Scientist: The target is a DUF4177 domain-containing protein from Paracoccaceae: MTSTSRLFSPALLIALLLASPAGAECFADYKAKQESPYRLHYGVMKIDSDPCTMSDSVSATVSGRLQAAGWQLLSVQSVFDESGLESRKQDAGGYFLRF

The starting nanobody, numbered sequentially along its chain, is: DVQLVESGGGLVQAGGSLRLSCAASGFTLSSYFMYWGRQAPGKGREWVSDIMSASGLTYYASSVKGRFTISRDNAKNTLYLQMNNLKPEDTALYYCVKTLNPNSGGIVVWGQGTQVTVSS

Here is the predicted structure of the unmutated complex.
């Protein structure tokens, strides 16, 4: 007579993993220009900034990516988390998360 | 058929106020990215303030923030710039700008501008 007893810990609980919360994503909106011909756009860019606040390094990051795409940064307008995306999406159009 | 007509400029003493208007025709102003620019003698064009088409969010150059207010009246198809606490360095030709496309981006269309002269 064989009995297969499996040792079950009945309520092995989900240890609460104190997994760090995923870092909030960070974004910037901006104005950029080109000359010859003069062109202007408003865009939204995902950035790696922690904390997610305005800084010279945010401006430098945004400027560098725009320059690589042939645009000159005029101004970083604001820095925000995911909750700011929807209200800006239509205004940014084709420059929403493009660079 | 697209036309932008600025008005409300003039001569004003430092510390004074002016309200600029930009009457738009041939298109629906609220469907486009609109802004105010200015150009002082011998200088390049400077972006001053804008209002986003969909969100209605407003933005300002650091040199005018807290003193200027952009707004629009969609029923009158008109863009405004309220300028308070004017300084001599605000002296410039002010013009409103529309992009050729409904959303941001692309080649811009300018009004003829309205002169603002701030005396000390």
């Amino acid at each position: 007579m064989t009995s297969t007893s499996r040792l079950f810990s009945p309520a092995l609980l989900i240890a609460l993993l104190l997994a760090s919360p995923a870092g909030a994503e960070c974004f910037a909106d901006y104005k950029a220009k080109q000359e010859s011909p003069y062109r202007l756009h408003y865009g939204v860019m995902k950035i790696d900034s922690d904390p997610c606040t305005m800084s010279d390094s945010v401006s430098a990051t945004v400027s560098g990516r725009l320059q690589a795409a042939g645009w000159q940064l005029l101004s970083v307008q604001s820095v925000f988390d995911e909750s700011g995306l929807e209200s800006r999406k239509q205004d940014a159009g084709g420059y929403f998360l493009r660079f | 058929d697209v036309q932008l007509v600025e008005s409300g400029g003039g001569l004003v003493q430092a510390g004074g106020s002016l309200r600029l208007s930009c009457a738009a025709s041939g298109f629906t102003l609220s469907s486009y990215f609109m802004y105010w620019g200015r150009q002082a003698p011998g200088k390049g064009r400077e972006w001053v303030s804008d209002i986003m088409s969909a969100s209605g969010l407003t933005y300002y150059a650091s040199s005018v923030k807290g003193r200027f207010t952009i707004s629009r009246d969609n029923a009158k198809n008109t863009l405004y710039l309220q300028m308070n606490n004017l300084k001599p360095e605000d002296t410039a030709l002010y013009y409103c700008v529309k992009t050729l496309n409904p959303n941001s981006g692309g080649i811009v269309v300018w009004g003829q501008g309205t002169q603002v002269t701030v005396s000390s």

All structures and binding effects here are predictions from a computer model, not measurements.

The first candidate carries S53M and S104D. Binder Ser53 grazes target Asp91, while binder Ser104 rests against target His41 and Tyr42 and hydrogen-bonds to the backbones of Tyr42 and Ala92. What happens?

Colleague: Computed binding holds level, so the starting nanobody remains the parent sequence. Met53 still grazes the target, but Asp104 has no stable partner, suggesting that Ser104's contacts contribute little.

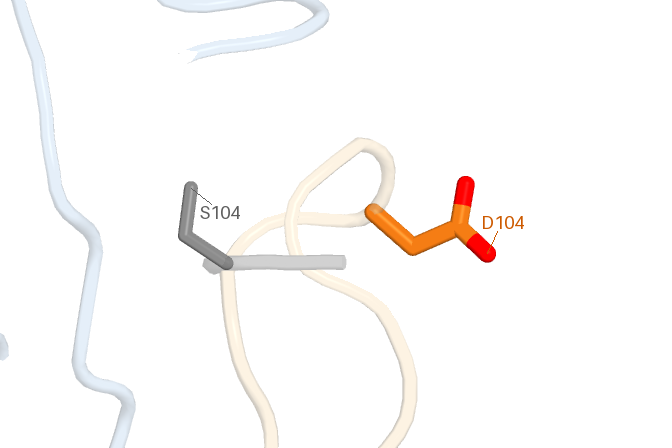
S104D, with the old binder overlaid on the new pose: old side chain gray, new orange, and no target residue (blue elsewhere) near enough to draw. Only one of the repeated predictions is pictured each time, with dashes for its possible hydrogen bonds; the discussion ignores those that don't recur across predictions.

Scientist: What about S53R and S104V, replacing those same serines?

Colleague: Again, computed binding hardly moves. Arg53 brushes target Gln90 and Asp91, and Val104 makes no lasting contact, another sign that Ser104 is dispensable.

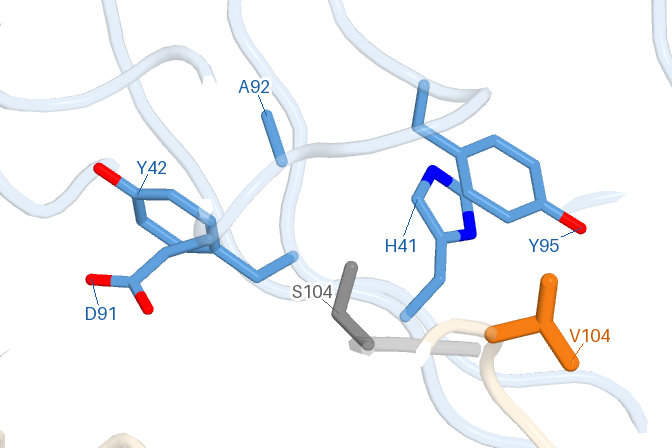
S104V beside target His41, Tyr42, Asp91, Ala92 and Tyr95.

Scientist: Next come L100V and V108L in CDR3. Leu100 has no regular partner, and Val108 lies against target Tyr38.

Colleague: Computed binding is essentially unchanged. Val100 stays disengaged and Leu108 only skims target Tyr38. Binder Trp47 gains contacts, possibly offsetting losses elsewhere.

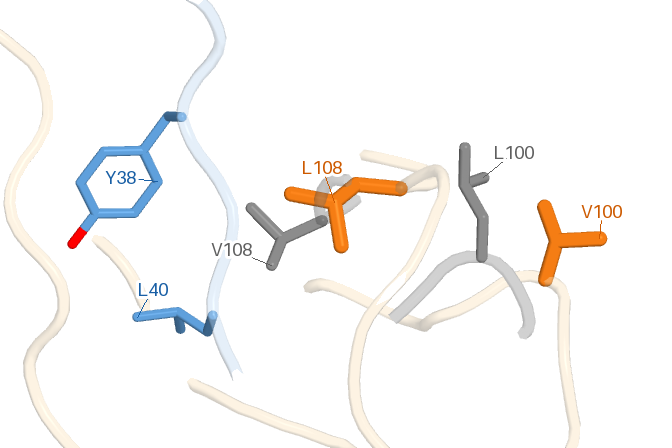
V108L and L100V with target Tyr38 and Leu40.

Scientist: And S53D with I107M? Ser53 borders target Asp91, and Ile107 leans on target Pro37.

Colleague: Computed binding goes down, and no reliable bound arrangement emerges. Asp53 might repel target Asp91, but there are no trustworthy contacts to implicate either edit.

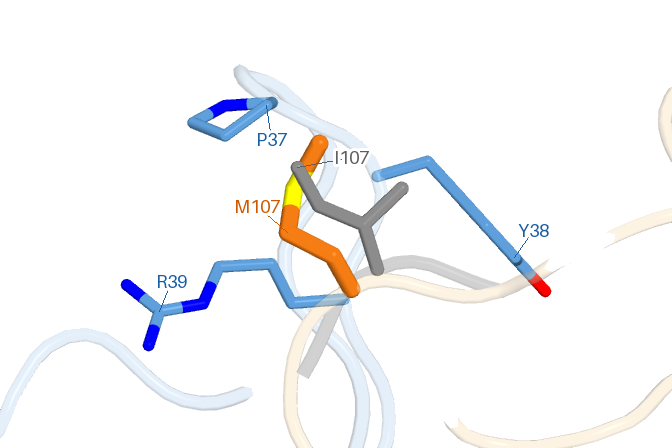
I107M with target Pro37, Tyr38 and Arg39.

Scientist: How do F33N and T99H fare? Phe33 in CDR1 just reaches target Lys31, while Thr99 in CDR3 touches nothing consistently.

Colleague: Computed binding goes up sharply, and this becomes the parent sequence. Asn33 hydrogen-bonds to the backbone of target Asp91, His99 settles against target Leu40, and binder Gly105 gains a backbone hydrogen bond to target Tyr95. Engaging two underused positions probably helps, though their contributions cannot be separated.

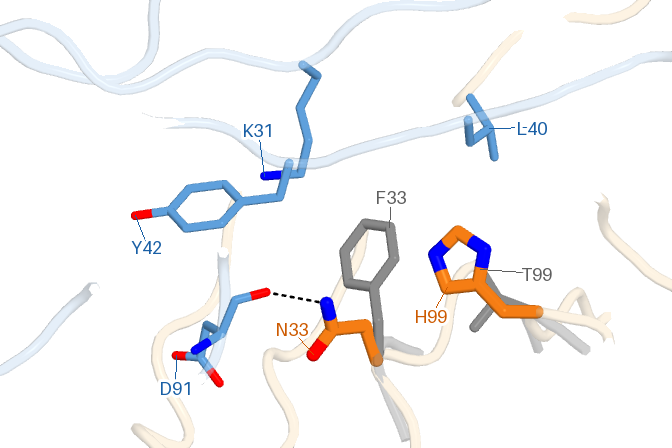
F33N and T99H among target Lys31, Leu40, Tyr42 and Asp91.

Scientist: Now take S55K and V97I. Ser55 in CDR2 hydrogen-bonds to target Asp91 through both backbone and side chain. Val97 in CDR3 lightly touches target Leu40.

Colleague: That pair sends computed binding down. Ile97 keeps the light touch, but Lys55 merely brushes target Ser87 and Asp91. Losing the serine's hydrogen bonds is a plausible cause.

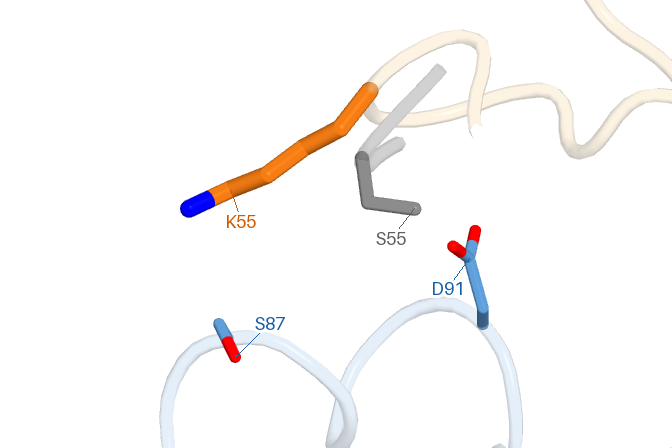
S55K near target Ser87 and Asp91.

Scientist: In CDR2, what of S53A and A54G? Ser53 grazes target Asp91, while Ala54 bonds to it through the backbone and rests on target Gln90.

Colleague: Computed binding goes down. Ala53 loses touch, and Gly54 keeps the backbone bond without the packing. Glycine may also loosen the loop, although either edit could be responsible.

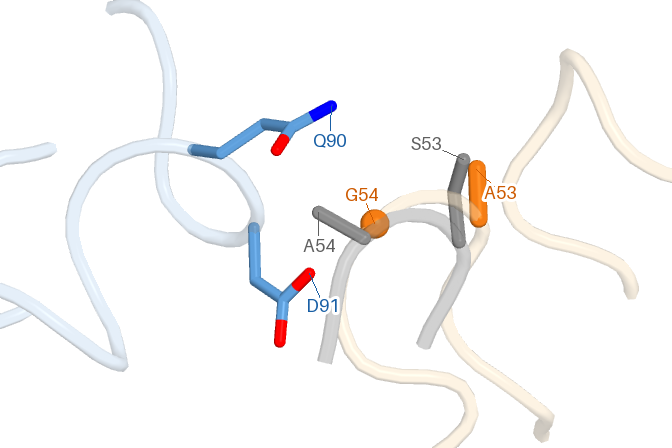
A54G and S53A with target Gln90 and Asp91.

Scientist: Suppose the edits are M52I and S53H. Met52 in CDR2 sits against target Tyr42 and Asp91, and Ser53 just reaches the latter.

Colleague: Computed binding goes down steeply. Ile52 retains target Asp91 but loses Tyr42, His53 has no stable contact, and binder Asn33 loses its hydrogen bond. Isoleucine branches close to the backbone and may fit poorly, but the histidine could contribute too.

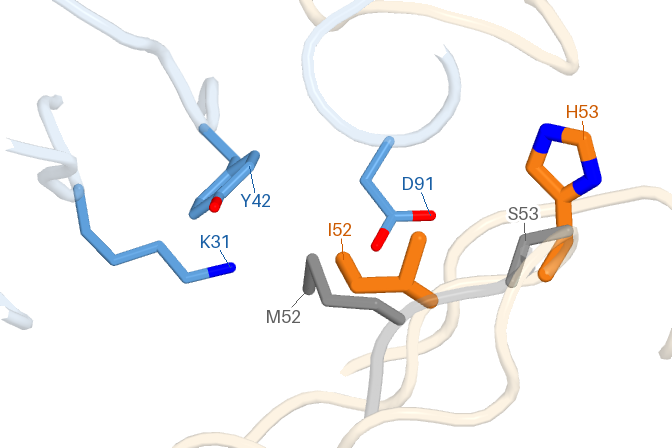
M52I and S53H with target Lys31, Tyr42 and Asp91.

Scientist: What about A54K and G106K? Ala54 contacts target Gln90 and Asp91, and Gly106 in CDR3 shares a backbone-to-backbone hydrogen bond with target Leu40.

Colleague: Computed binding goes down and the binder shifts position. Lys54 keeps the alanine's contacts, but Lys106 loses the backbone bond and only skims target Arg39. Neighboring CDR3 contacts disappear too, so that close approach may need glycine's small size.

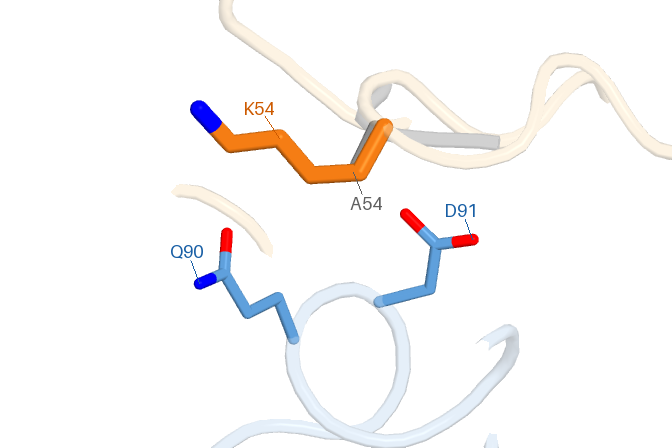
A54K beside target Gln90 and Asp91.

Scientist: Another candidate pairs M52L with Y59E in CDR2. Met52 lies on target Tyr42 and Asp91. Tyr59 hydrogen-bonds to target Asp29 and presses against the target's Tyr42 and Gln77.

Colleague: Computed binding goes up, and both edits join the parent sequence. Leu52 preserves methionine's contacts, while Glu59 keeps only target Gln77. The contacts don't explain the gain, though leucine is less flexible and may cost less to hold in place.

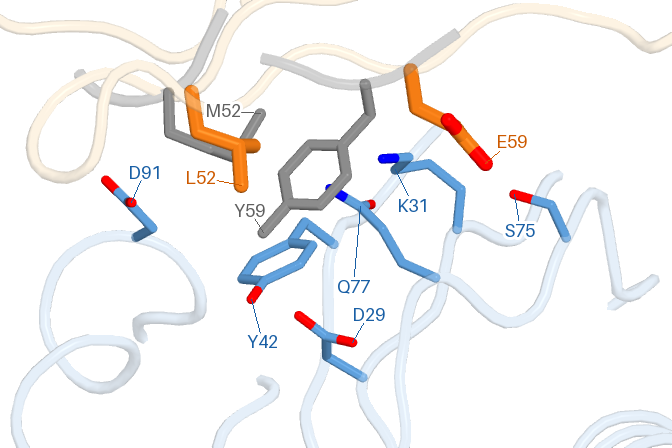
Y59E and M52L among target Asp29, Lys31, Tyr42, Ser75, Gln77 and Asp91.

Scientist: And L57D alone? Leu57 in CDR2 makes only glancing contact with target Gln77.

Colleague: There is no real change in computed binding, so the parent sequence keeps leucine. Asp57 makes the same glancing contact, suggesting a peripheral position.

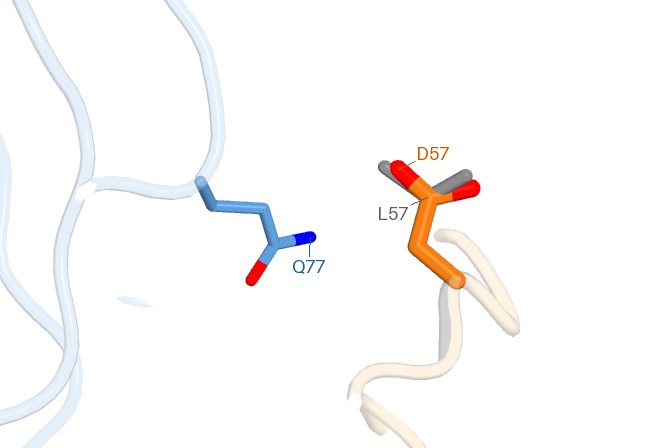
L57D near target Gln77.

Scientist: What does L52K do to the leucine resting on target Tyr42 and Asp91?

Colleague: It takes computed binding far down. Lys52 keeps that packing and even hydrogen-bonds to target Gln77, but brings a positive charge close to target Lys31. Repulsion probably outweighs the added bond.

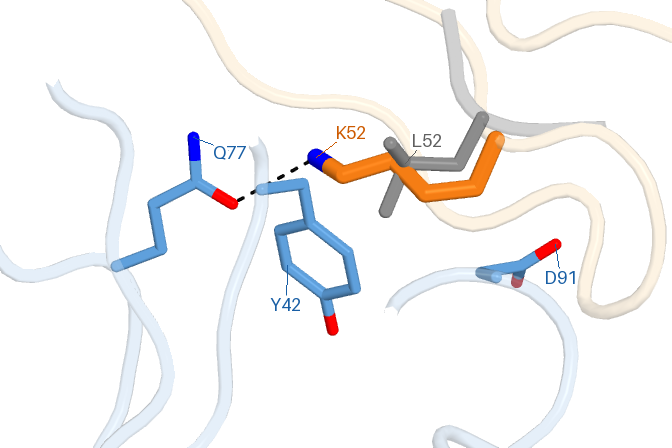
L52K with target Tyr42, Gln77 and Asp91.

Scientist: Then S55N, replacing the serine whose backbone and hydroxyl both bond to target Asp91?

Colleague: Computed binding goes down a long way. Asn55 retains only the backbone bond. Since this edit stands alone, it suggests that the short hydroxyl is well placed for the aspartate, and that being polar is not enough.

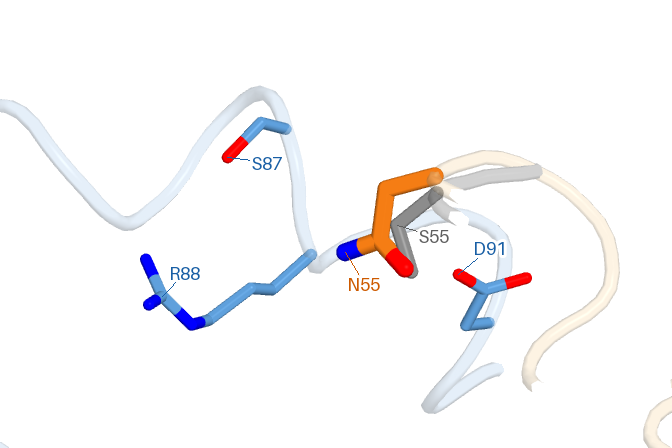
S55N beside target Ser87, Arg88 and Asp91.

Scientist: Consider Y35L with L52I. Tyr35 in CDR1 leans on target Leu40, and Leu52 on target Tyr42 and Asp91.

Colleague: Computed binding goes down heavily, leaving no dependable pose to interpret. Both candidates containing Ile52 fare badly, which casts suspicion on it, but neither isolates it.

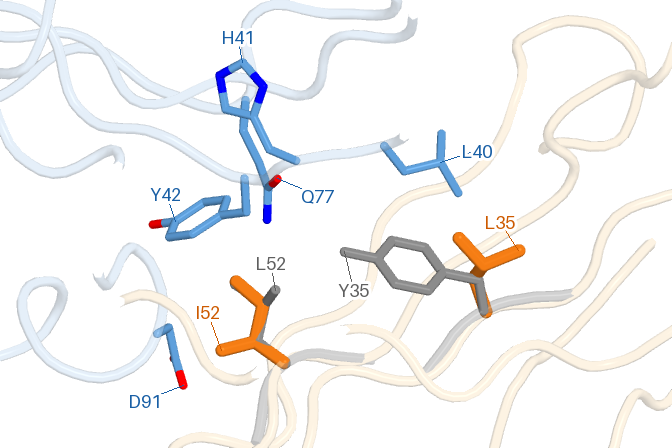
L52I and Y35L overlaid on the earlier pose, with target Leu40, His41, Tyr42, Gln77 and Asp91.

Scientist: How about D50Q? Asp50 in CDR2 lies against target Lys31 and forms a salt bridge with it.

Colleague: Computed binding goes down. Gln50 hydrogen-bonds to target Lys31 and Gln77, but a neutral amide apparently cannot replace the attraction between opposite charges.

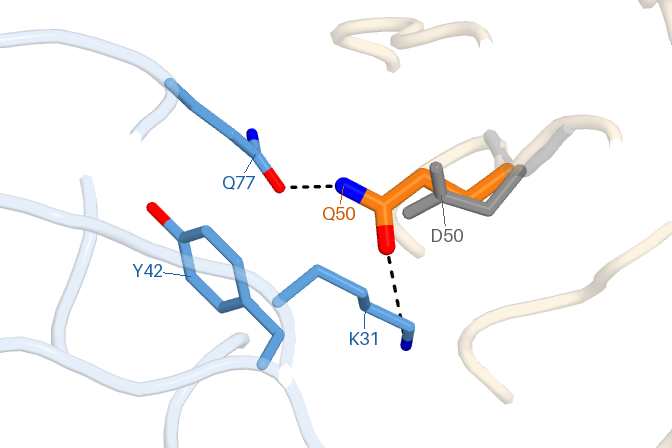
D50Q with target Lys31, Tyr42 and Gln77.

Scientist: And H99I? In the current parent sequence, His99 only brushes target Leu40 and His41.

Colleague: Computed binding goes down sharply, even though Ile99 nestles against target Leu40. The contacts don't account for this. Histidine's flat shape or polarity may matter more than added hydrophobic packing.

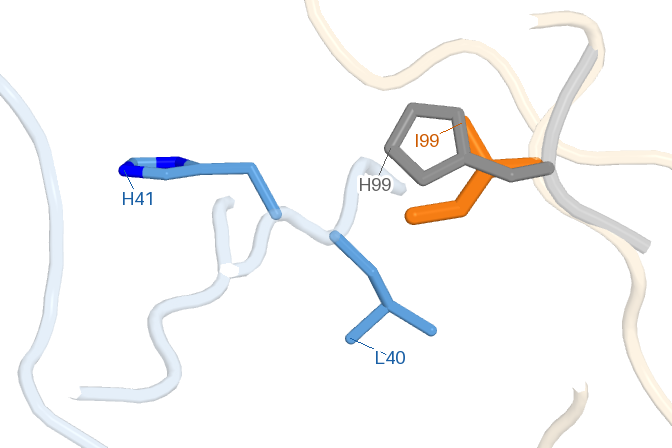
H99I near target Leu40 and His41.

Scientist: What follows from L52Y and G105D? Leu52 contacts target Tyr42 and Asp91, while the backbone of Gly105 in CDR3 hydrogen-bonds to target Arg39 and Tyr95.

Colleague: Computed binding stays about level, and neither edit is kept. Tyr52 preserves the packing and adds hydrogen bonds to target Lys31 and Gln77. Asp105 loses glycine's bonds, just grazing target Arg39, Trp71 and Tyr95. A gain and a loss may cancel.

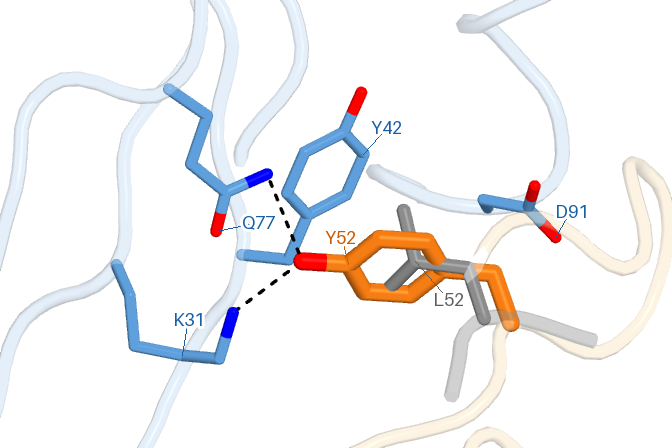
L52Y among target Lys31, Tyr42, Gln77 and Asp91.

Scientist: What about Y35D, replacing the CDR1 tyrosine that rests on target Leu40?

Colleague: Computed binding goes up greatly, making this the parent sequence. Asp35 joins binder Asp50 in forming salt bridges with target Lys31, probably the main benefit. Binder Trp47 now covers target Leu40, perhaps standing in for the tyrosine, and binder Thr58 and Glu59 gain hydrogen bonds to target Gln77 and Ser75, respectively.

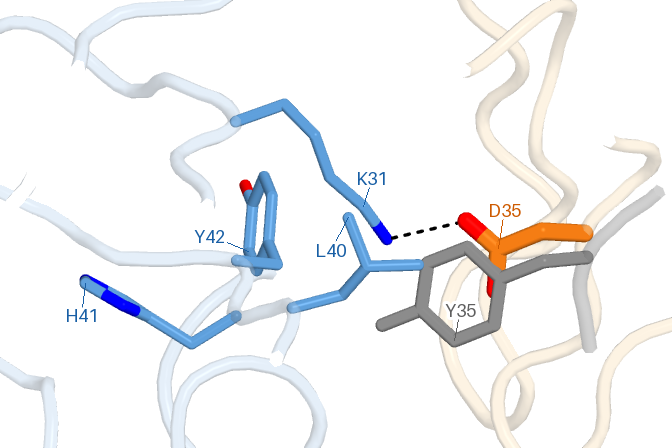
Y35D with target Lys31, Leu40, His41 and Tyr42.

Scientist: Which design is best overall?

Colleague: The one carrying F33N, Y35D, M52L, Y59E and T99H. Its computed binding is far above the starting nanobody's, and its interface is confidently predicted. Its sequence is: DVQLVESGGGLVQAGGSLRLSCAASGFTLSSYNMDWGRQAPGKGREWVSDILSASGLTEYASSVKGRFTISRDNAKNTLYLQMNNLKPEDTALYYCVKHLNPNSGGIVVWGQGTQVTVSS

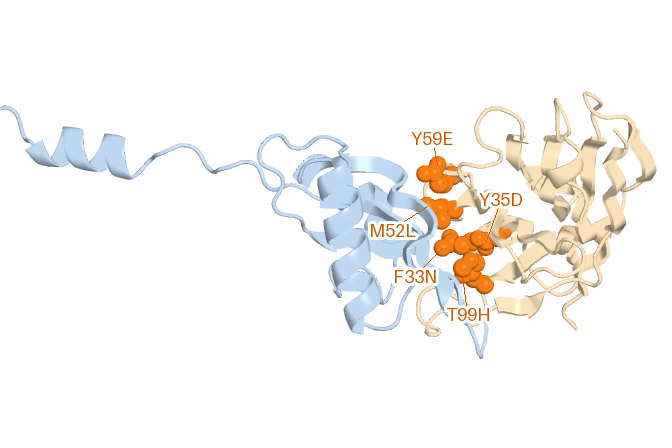
The final complex, with the target pale blue, the binder pale orange and side chains that differ from the start as orange spheres.

Scientist: So what does this target want from a binder?

Colleague: The predictions favor negative charge around target Lys31, supplied by binder Asp35 and Asp50 and supported by a hydrogen bond from His99. At target Asp91, they favor hydrogen bonds from binder Asn33, the CDR2 backbone and especially the small Ser55 side chain. Leucine at binder position 52 suits target Tyr42. Binder Gly106 pairs with the backbone of target Leu40, while framework Trp47 and Trp110 cover target Leu40 and Tyr38, though neither tryptophan is varied here.

Binder positions 57 and 104 appear tolerant. The predictions argue against positive charge at 52, neutralizing Asp50, enlarging Ser55 or putting isoleucine at 99. On the weaker evidence of paired edits, they also discourage isoleucine at 52 and a bulky residue at 106.